# Design review of a nanobody against a Chitinophagaceae DUF7674 protein

The target was a DUF7674 domain-containing protein from Chitinophagaceae, and the sequence used may represent a single domain of it. The binder was a 120-residue nanobody (VHH). Every structure and binding outcome described here came from computation, and none was measured.

Target sequence: MITRYEVPVLLKATIPDLQQTCMPAKASLEIYVAMNSFTDLTRHAVEDHNMNLAKRCFTLAEKLYREGDSLVKLLIENCFVYSFSLFMPKDRHEMLIVESMIPASLYNLYVKQVSASGC

Starting nanobody: QVQLVETGGGLVQAGGSLRLSCAASGNISSIGVMGWFRQAPGKQRELVAAINIYLRTDYADSVKGRFTISRDNTKGSVYLQMNSLKPEDTAVYYCAAFSIDDNYNYNLYWGRGTQVTVSS

Structure prediction before any mutation:
Amino acid sequence: MITRYEVPVLLKATIPDLQQTCMPAKASLEIYVAMNSFTDLTRHAVEDHNMNLAKRCFTLAEKLYREGDSLVKLLIENCFVYSFSLFMPKDRHEMLIVESMIPASLYNLYVKQVSASGC
Amino acid sequence: QVQLVETGGGLVQAGGSLRLSCAASGNISSIGVMGWFRQAPGKQRELVAAINIYLRTDYADSVKGRFTISRDNTKGSVYLQMNSLKPEDTAVYYCAAFSIDDNYNYNLYWGRGTQVTVSS
Repeated sequence: MITRYEVPVLLKATIPDLQQTCMPAKASLEIYVAMNSFTDLTRHAVEDHNMNLAKRCFTLAEKLYREGDSLVKLLIENCFVYSFSLFMPKDRHEMLIVESMIPASLYNLYVKQVSASGC
Repeated sequence: QVQLVETGGGLVQAGGSLRLSCAASGNISSIGVMGWFRQAPGKQRELVAAINIYLRTDYADSVKGRFTISRDNTKGSVYLQMNSLKPEDTAVYYCAAFSIDDNYNYNLYWGRGTQVTVSS
């Protein structure tokens, strides 16, 4: 199980672009800053057509969702996955490519969120 | 490390139907998007239809309502049902597969192509 206290270190070790993220003084708040930085990096990777970085980010997010503690799982669903609607490409062809890079467990969460918002 | 083999091309009368098949082999689990492109003599290759692993689709405007793409993820196969064929649909049709492998490399694979000829 990956705890909320391990996530900031894991993200920085796995994705070097996150090594410059400034952490808050309280250790209990580090997960929120780390998750926001990770989400922003993923959005920029998609927007900049950096498919390699985007796939790495989606793959790591799936690992965090699968193996994370209850707060880590909650943040992946409600912060990371929730952000997908904000950065999906408008071009239909590119959108198909980006969707295909999203692991099934995260894609299912996204689809449920989009369907629920239509009520 | 992905190989694509098309079948189902041929000669058909205008208004007729044809079904193209494409079988992928090799590392089929890495294939996120499959589709069909076509190239008529003297023209650029153009997208006809694409489908991803979640069965979401995209079609060229010129074929919407007439062509249907489908995909079998377990077999690694993609199909193009072409109805209401027109002489303007005459082209070499290429199967294509887009993959991102375990090293995060982006790869685009092409089949050899199959001729579709629509006579008036």

The site was mostly helical and drew on two stretches of the target, M51 to T59 and R92 to Y107. Numbering runs sequentially along each chain and follows no antibody scheme. Both chains happened to have an N52 and an R56.

In the starting model, the binder's V33 in CDR1 lay against target L96 and I97. CDR2 ran along the stretch from target R92 to Y107, while CDR3 covered target I97 and M101 and reached across to M51, N52, K55 and R56. Each step made one mutation in the best design so far and was compared with that design.

## CDR3 around target M51 and I97

Step 1 examined Y106→L, at a binder tyrosine that rested on target M51. Binding was predicted to be diminished by it, and the tyrosine stayed. The variant could not be placed reliably on the target, so there were no contacts to explain the loss.

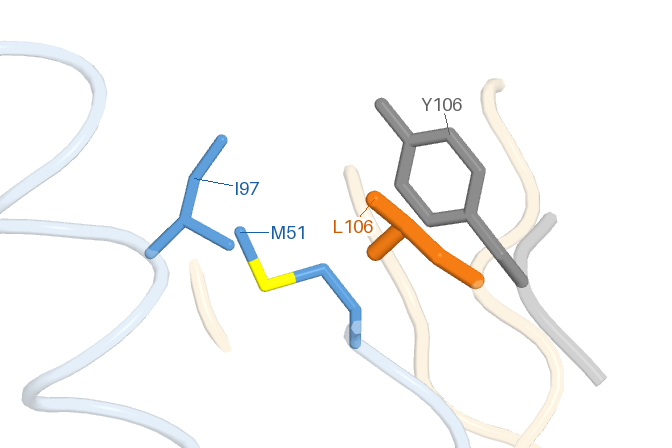
Y106→L beside target M51 and I97, with the old side chain in gray, the new one in orange and the target's residues in blue. Here and below, any dashes link polar atoms that lie close in one sampled model; the description keeps to bonds found in a majority of the models.

Step 2 made F98→Y, where the binder's phenylalanine lay against target I97. Compared with the starting design, its predicted binding was judged far better, and Y98 was carried forward. The ring kept its contact with I97 and also met target H93, with which the tyrosine formed a hydrogen bond. The added hydroxyl probably paid off because it found a polar partner without sacrificing the hydrophobic packing.

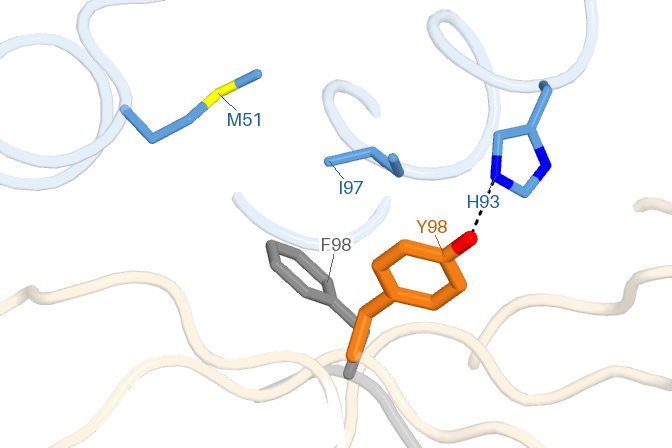
F98→Y with target M51, H93 and I97.

## CDR2 along target R92 to Y107

Step 3 made T57→E, at a binder residue whose backbone hydrogen-bonded to target R92. The modelled interface was about equal to that of the best design so far, and T57 remained. Glutamate made the same backbone bond and no salt bridge, which suggested that the side chain contributed little here.

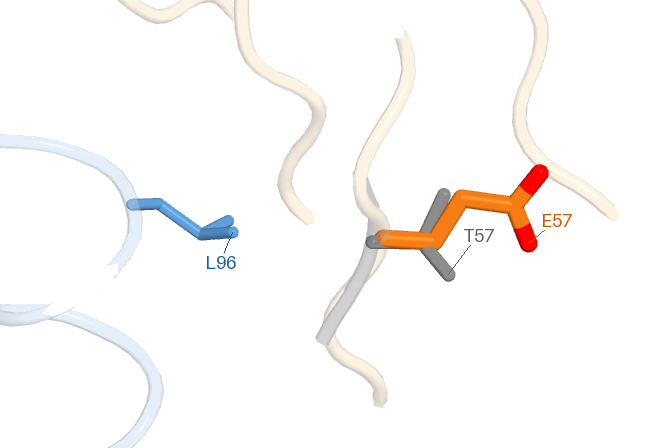
T57→E with target L96.

Step 4 made Y54→H. The binder's tyrosine lay against target E99, A104 and Y107 and hydrogen-bonded to the backbone of I102 and A104. Predicted binding deteriorated sharply, and the mutation was dropped. Histidine still touched A104 and Y107 and bonded to the backbone of E99 and I102, but the packing on E99 and the bond to A104 were gone. Elsewhere, binder D58 gained a salt bridge with target R92, and binder R56 no longer sat near that like charge. Neither change made up the loss, perhaps because the shorter ring could not reproduce the tyrosine's fit.

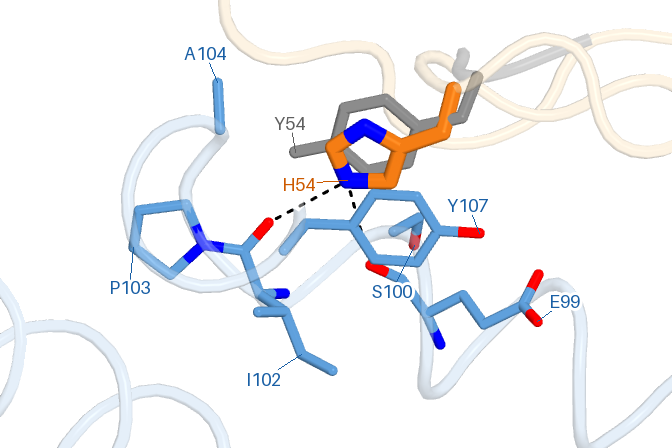
Y54→H among target E99, S100, I102, P103, A104 and Y107.

Step 5 made D58→E, lengthening a binder side chain that leaned on target R92. The prediction classed it as roughly affinity-neutral, so D58 stayed. Glutamate kept the R92 contact and reached target H93, touching it and hydrogen-bonding to both its backbone and its side chain. The cost of ordering and desolvating a longer acid may have cancelled the value of those bonds.

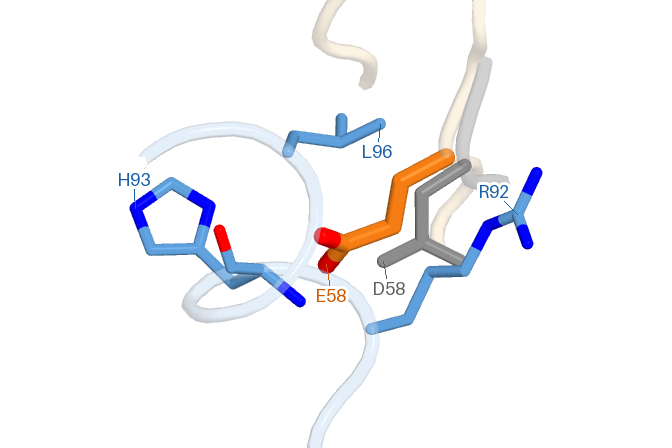
D58→E with target R92, H93 and L96.

## CDR3 along target M51 to T59

Step 6 made N105→D, at a binder asparagine that only grazed target N52. The variant was predicted to engage the target more strongly than the best design so far, and D105 was kept alongside Y98. Aspartate turned the glancing contact into a hydrogen bond. A carboxylate is a strong acceptor for an amide donor, which plausibly explained the gain.

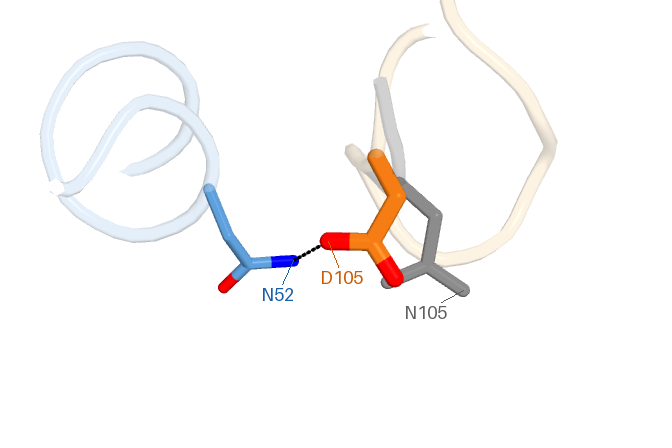
N105→D with target N52.

Step 7 examined Y104→L. The binder's tyrosine lay across target N52, K55 and R56, and its backbone hydrogen-bonded to that N52. Computed binding was weakened by the mutation, which was not kept. Leucine retained the backbone bond and touched the same residues, so the contacts alone did not account for the result. A flat ring may have suited the long lysine and arginine side chains better than a branched aliphatic group did.

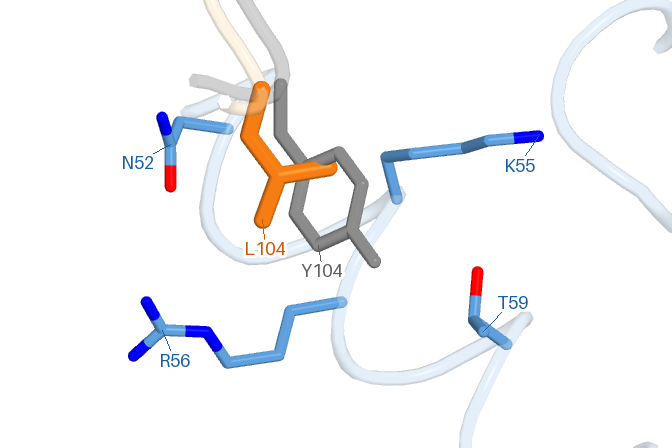
Y104→L with target N52, K55, R56 and T59.

Step 8 made Y106→L in the binder that now carried Y98 and D105, where Y106 rested on target I97. Set against the best design so far, its predicted binding was judged better, and L106 was carried forward. Leucine touched both M51 and I97 of the target, and binder Y104 gained a contact with target T59. An aliphatic side chain suits two such nonpolar neighbors, yet the same mutation had lost in step 1. The intervening mutations may have settled CDR3 into a position where leucine fitted, although no variant showed which of them mattered.

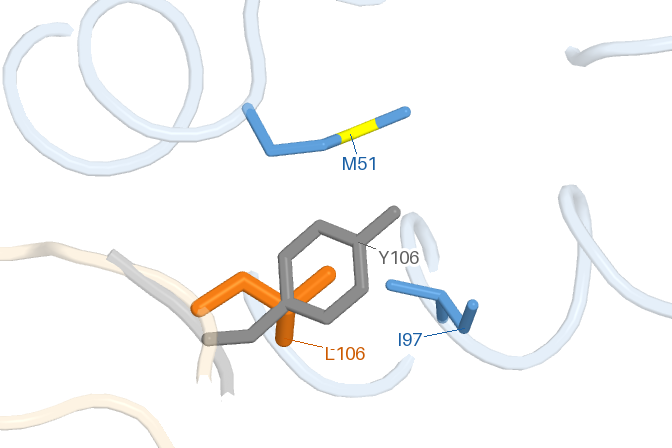
Y106→L with target M51 and I97.

Step 9 made Y104→D. The binder's tyrosine now lay on target K55, R56 and T59, still with its backbone bond to target N52. The predicted interface came out about level with that of the best design so far, and Y104 stayed. Aspartate kept the backbone bond and the K55 and R56 contacts, lost T59, and formed a salt bridge with target R56. The charge pair may have roughly repaid the loss of the ring.

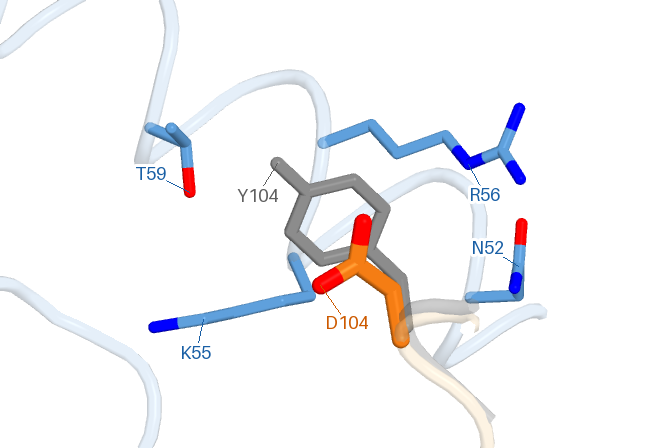
Y104→D with target N52, K55, R56 and T59.

Step 10 made Y104→E, replacing the same binder ring on target K55, R56 and T59. Modelled binding deteriorated relative to the best design so far, and the tyrosine was retained. Glutamate made the same contacts as aspartate, salt bridge included, so these did not explain the difference between the acids. Its extra flexibility may have made the pairing more costly. With neither acid was a salt bridge enough to improve on tyrosine.

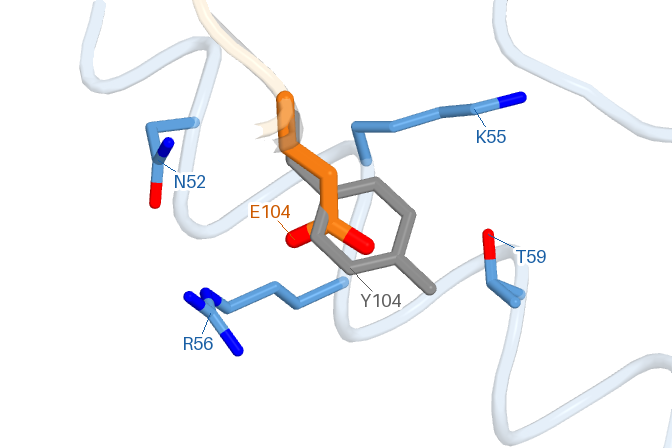
Y104→E with target N52, K55, R56 and T59.

## CDR2 beside target R92, H93 and L96

Step 11 made T57→D, at the binder position whose backbone bonded to target R92. It was classed as about neutral for predicted affinity and was not adopted. Like glutamate before it, aspartate kept the backbone bond and added nothing. The side chain was probably not placed to pair with the arginine's charge.

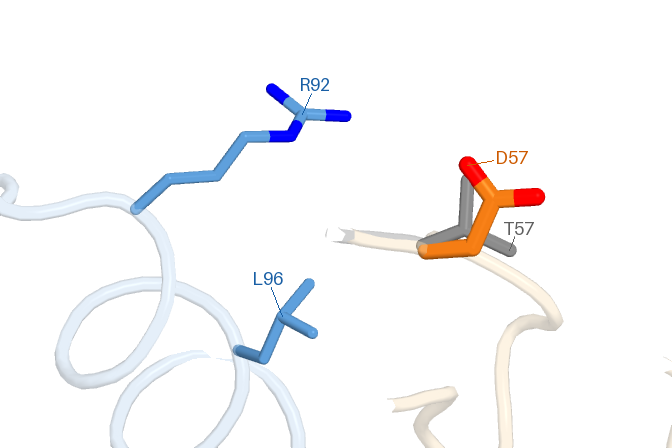
T57→D with target R92 and L96.

Step 12 made A50→I, at a binder alanine that scarcely reached target H93 and L96. In the model, the variant engaged the target about as strongly as the best design so far, and A50 stayed. Isoleucine pressed against both residues, and binder D58 gained a salt bridge with target R92. However, binder V33 lost its contact with L96, and the framework residue L47 lost its contact with H93. The added bulk seemed to take over packing that its neighbors had already supplied.

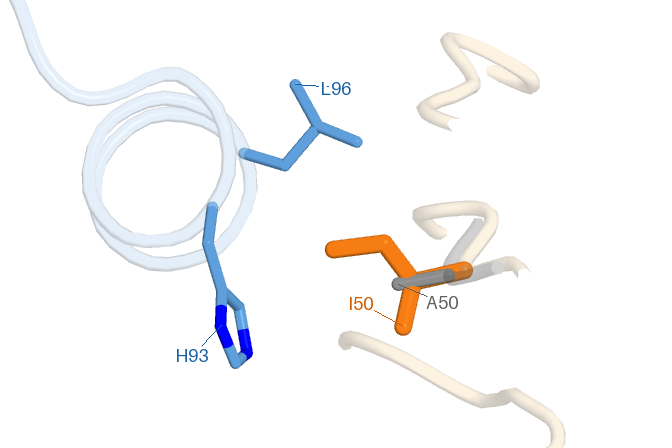
A50→I with target H93 and L96.

## CDR3 across target N52, H93 and M101

Step 13 examined N103→E, where the binder's backbone hydrogen-bonded to target N52. Predicted binding was essentially unaffected, and N103 remained. Glutamate preserved the bond, while binder Y104 lost touch with target T59. A contact made through the main chain presumably depended little on the side chain attached to it.

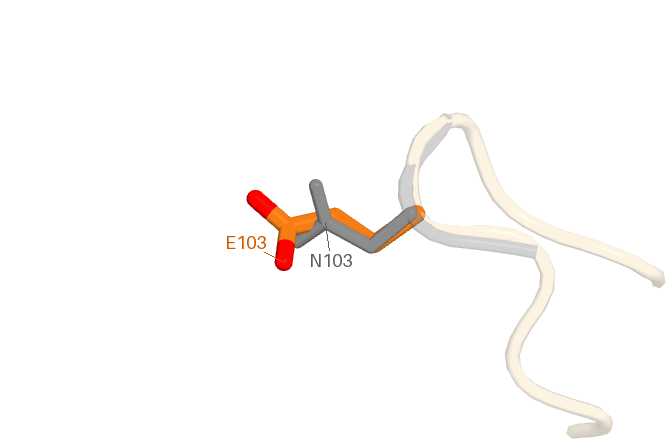
N103→E, with no target residue near enough to be drawn.

Step 14 made Y98→G, at the binder tyrosine that hydrogen-bonded to target H93 and lay on I97. Its computed binding was judged far worse than that of the best design so far, and Y98 was retained. Glycine held no stable contact with the target, and binder Y104 again lost T59. That contact had gone without evident cost in step 13, so the likelier causes were the missing ring and hydroxyl, perhaps with a loosening of the loop.

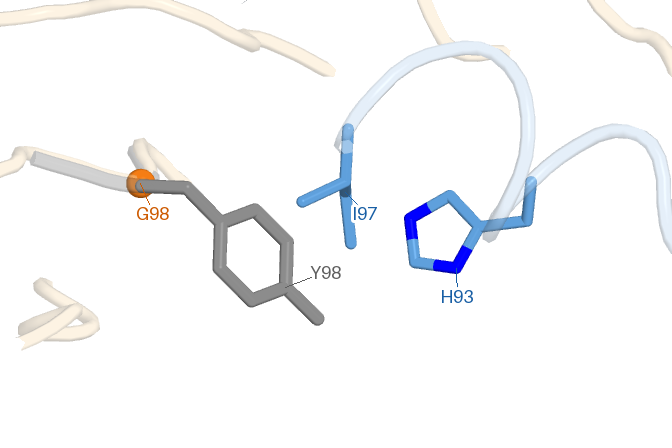
Y98→G with target H93 and I97.

Step 15 made I100→Y, where the binder's isoleucine touched target K55 and M101. The interface was expected to be about as good as that of the best design so far, and I100 stayed. Tyrosine met the same residues, while binder L106 lost its contact with target I97. The position apparently had room for a ring but offered it no new partner.

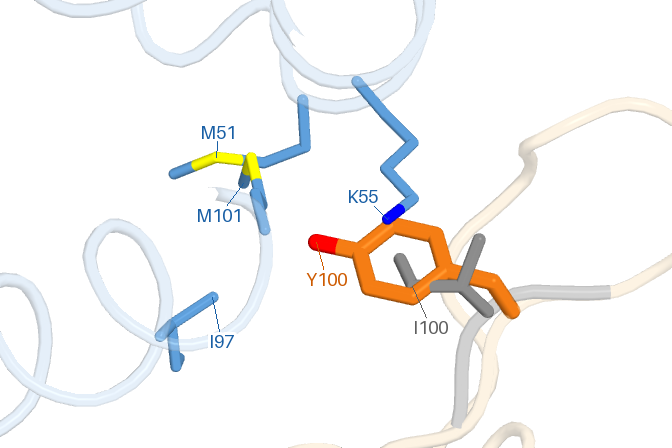
I100→Y with target M51, K55, I97 and M101.

## Contacts near target A104 and N52

Step 16 made Y54→E, at the binder tyrosine that sat against target E99, A104 and Y107 and bonded to the backbone of I102 and A104. Predicted binding fell steeply, and the mutation was discarded. No dependable pose emerged, so any explanation was tentative. Glutamate removed the ring and would have brought a negative charge close to target E99.

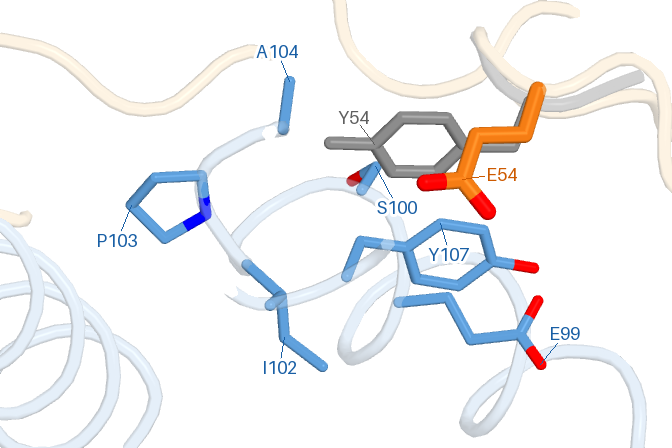
Y54→E laid onto the earlier design's pose, with target E99, S100, I102, P103, A104 and Y107.

Step 17 made Y54→I, exchanging the same binder tyrosine, with its packing and its bonds to the target backbone, for a branched hydrocarbon. The prediction classed it as strongly affinity-reducing, and Y54 stayed. This variant also lacked a trustworthy pose. Taken with histidine and glutamate, it suggested that the site needed the reach, flat surface and hydrogen bonding that tyrosine combines.

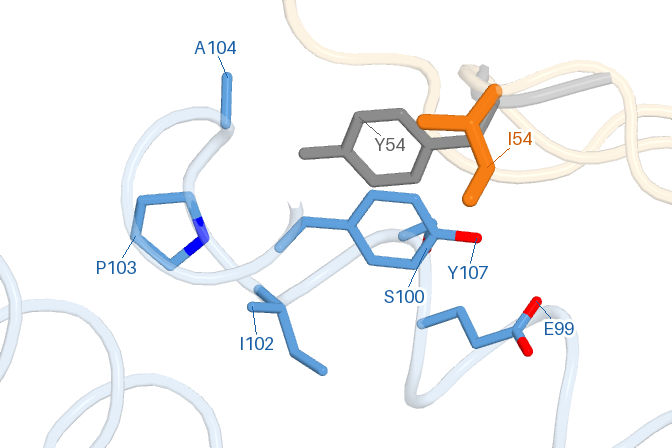
Y54→I laid onto the earlier design's pose, with target E99, S100, I102, P103, A104 and Y107.

Step 18 made N103→Q, at the binder asparagine whose backbone bonded to target N52. The variant was predicted to engage the target about as strongly as the best design so far and was not taken up. As with glutamate, the backbone bond persisted and binder Y104 lost target T59, again suggesting a minor role for this side chain.

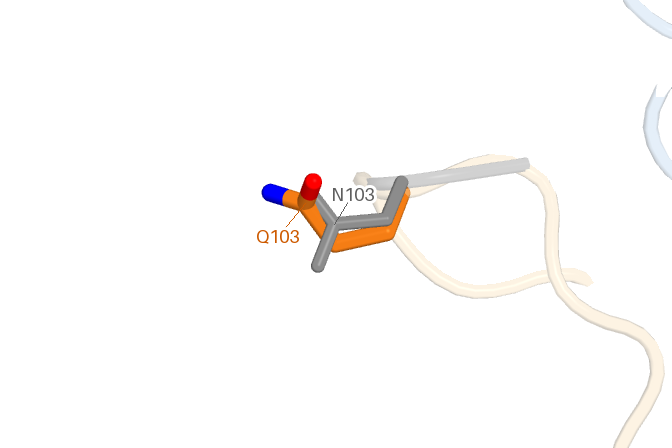
N103→Q, with no target residue within drawing distance.

## The interface as a whole

The best design overall was the one reached in step 8, carrying F98→Y, N105→D and Y106→L, all in CDR3. It was predicted to bind far better than the starting nanobody, and its interface was modelled with confidence.

Final nanobody: QVQLVETGGGLVQAGGSLRLSCAASGNISSIGVMGWFRQAPGKQRELVAAINIYLRTDYADSVKGRFTISRDNTKGSVYLQMNSLKPEDTAVYYCAAYSIDDNYDLNLYWGRGTQVTVSS

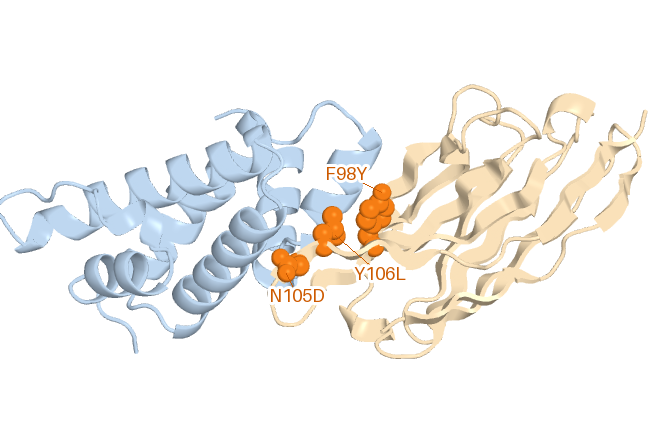
The whole final complex, with the target in pale blue, the binder in pale orange and the side chains that differ from the start as orange spheres.

Above all, the predictions favored tyrosines at binder positions 54 and 98. Y54 lay against target E99, A104 and Y107 while bonding to the nearby backbone, and Y98 combined packing on target I97 with a hydrogen bond to H93. They also favored aspartate at binder position 105 as an acceptor for target N52 and, once Y98 and D105 were present, leucine at 106 against target M51 and I97. At binder position 104, tyrosine served well across target K55 and R56, and only aspartate matched it among the replacements tried. Binder V33, N52, I53 and R56 supplied further contacts with target L96, I97, E99 and S100, but were never varied.

The predictions argued against histidine, glutamate or isoleucine at binder position 54, glycine at 98, and leucine or glutamate at 104. They gave no reward for changing side chains at 57 and 103, which met the target through their backbones, or for larger residues at 50, 58 and 100. On this surface they favored modest changes that completed a hydrogen bond or fitted a hydrophobic patch, with Y54 and Y98 held in place.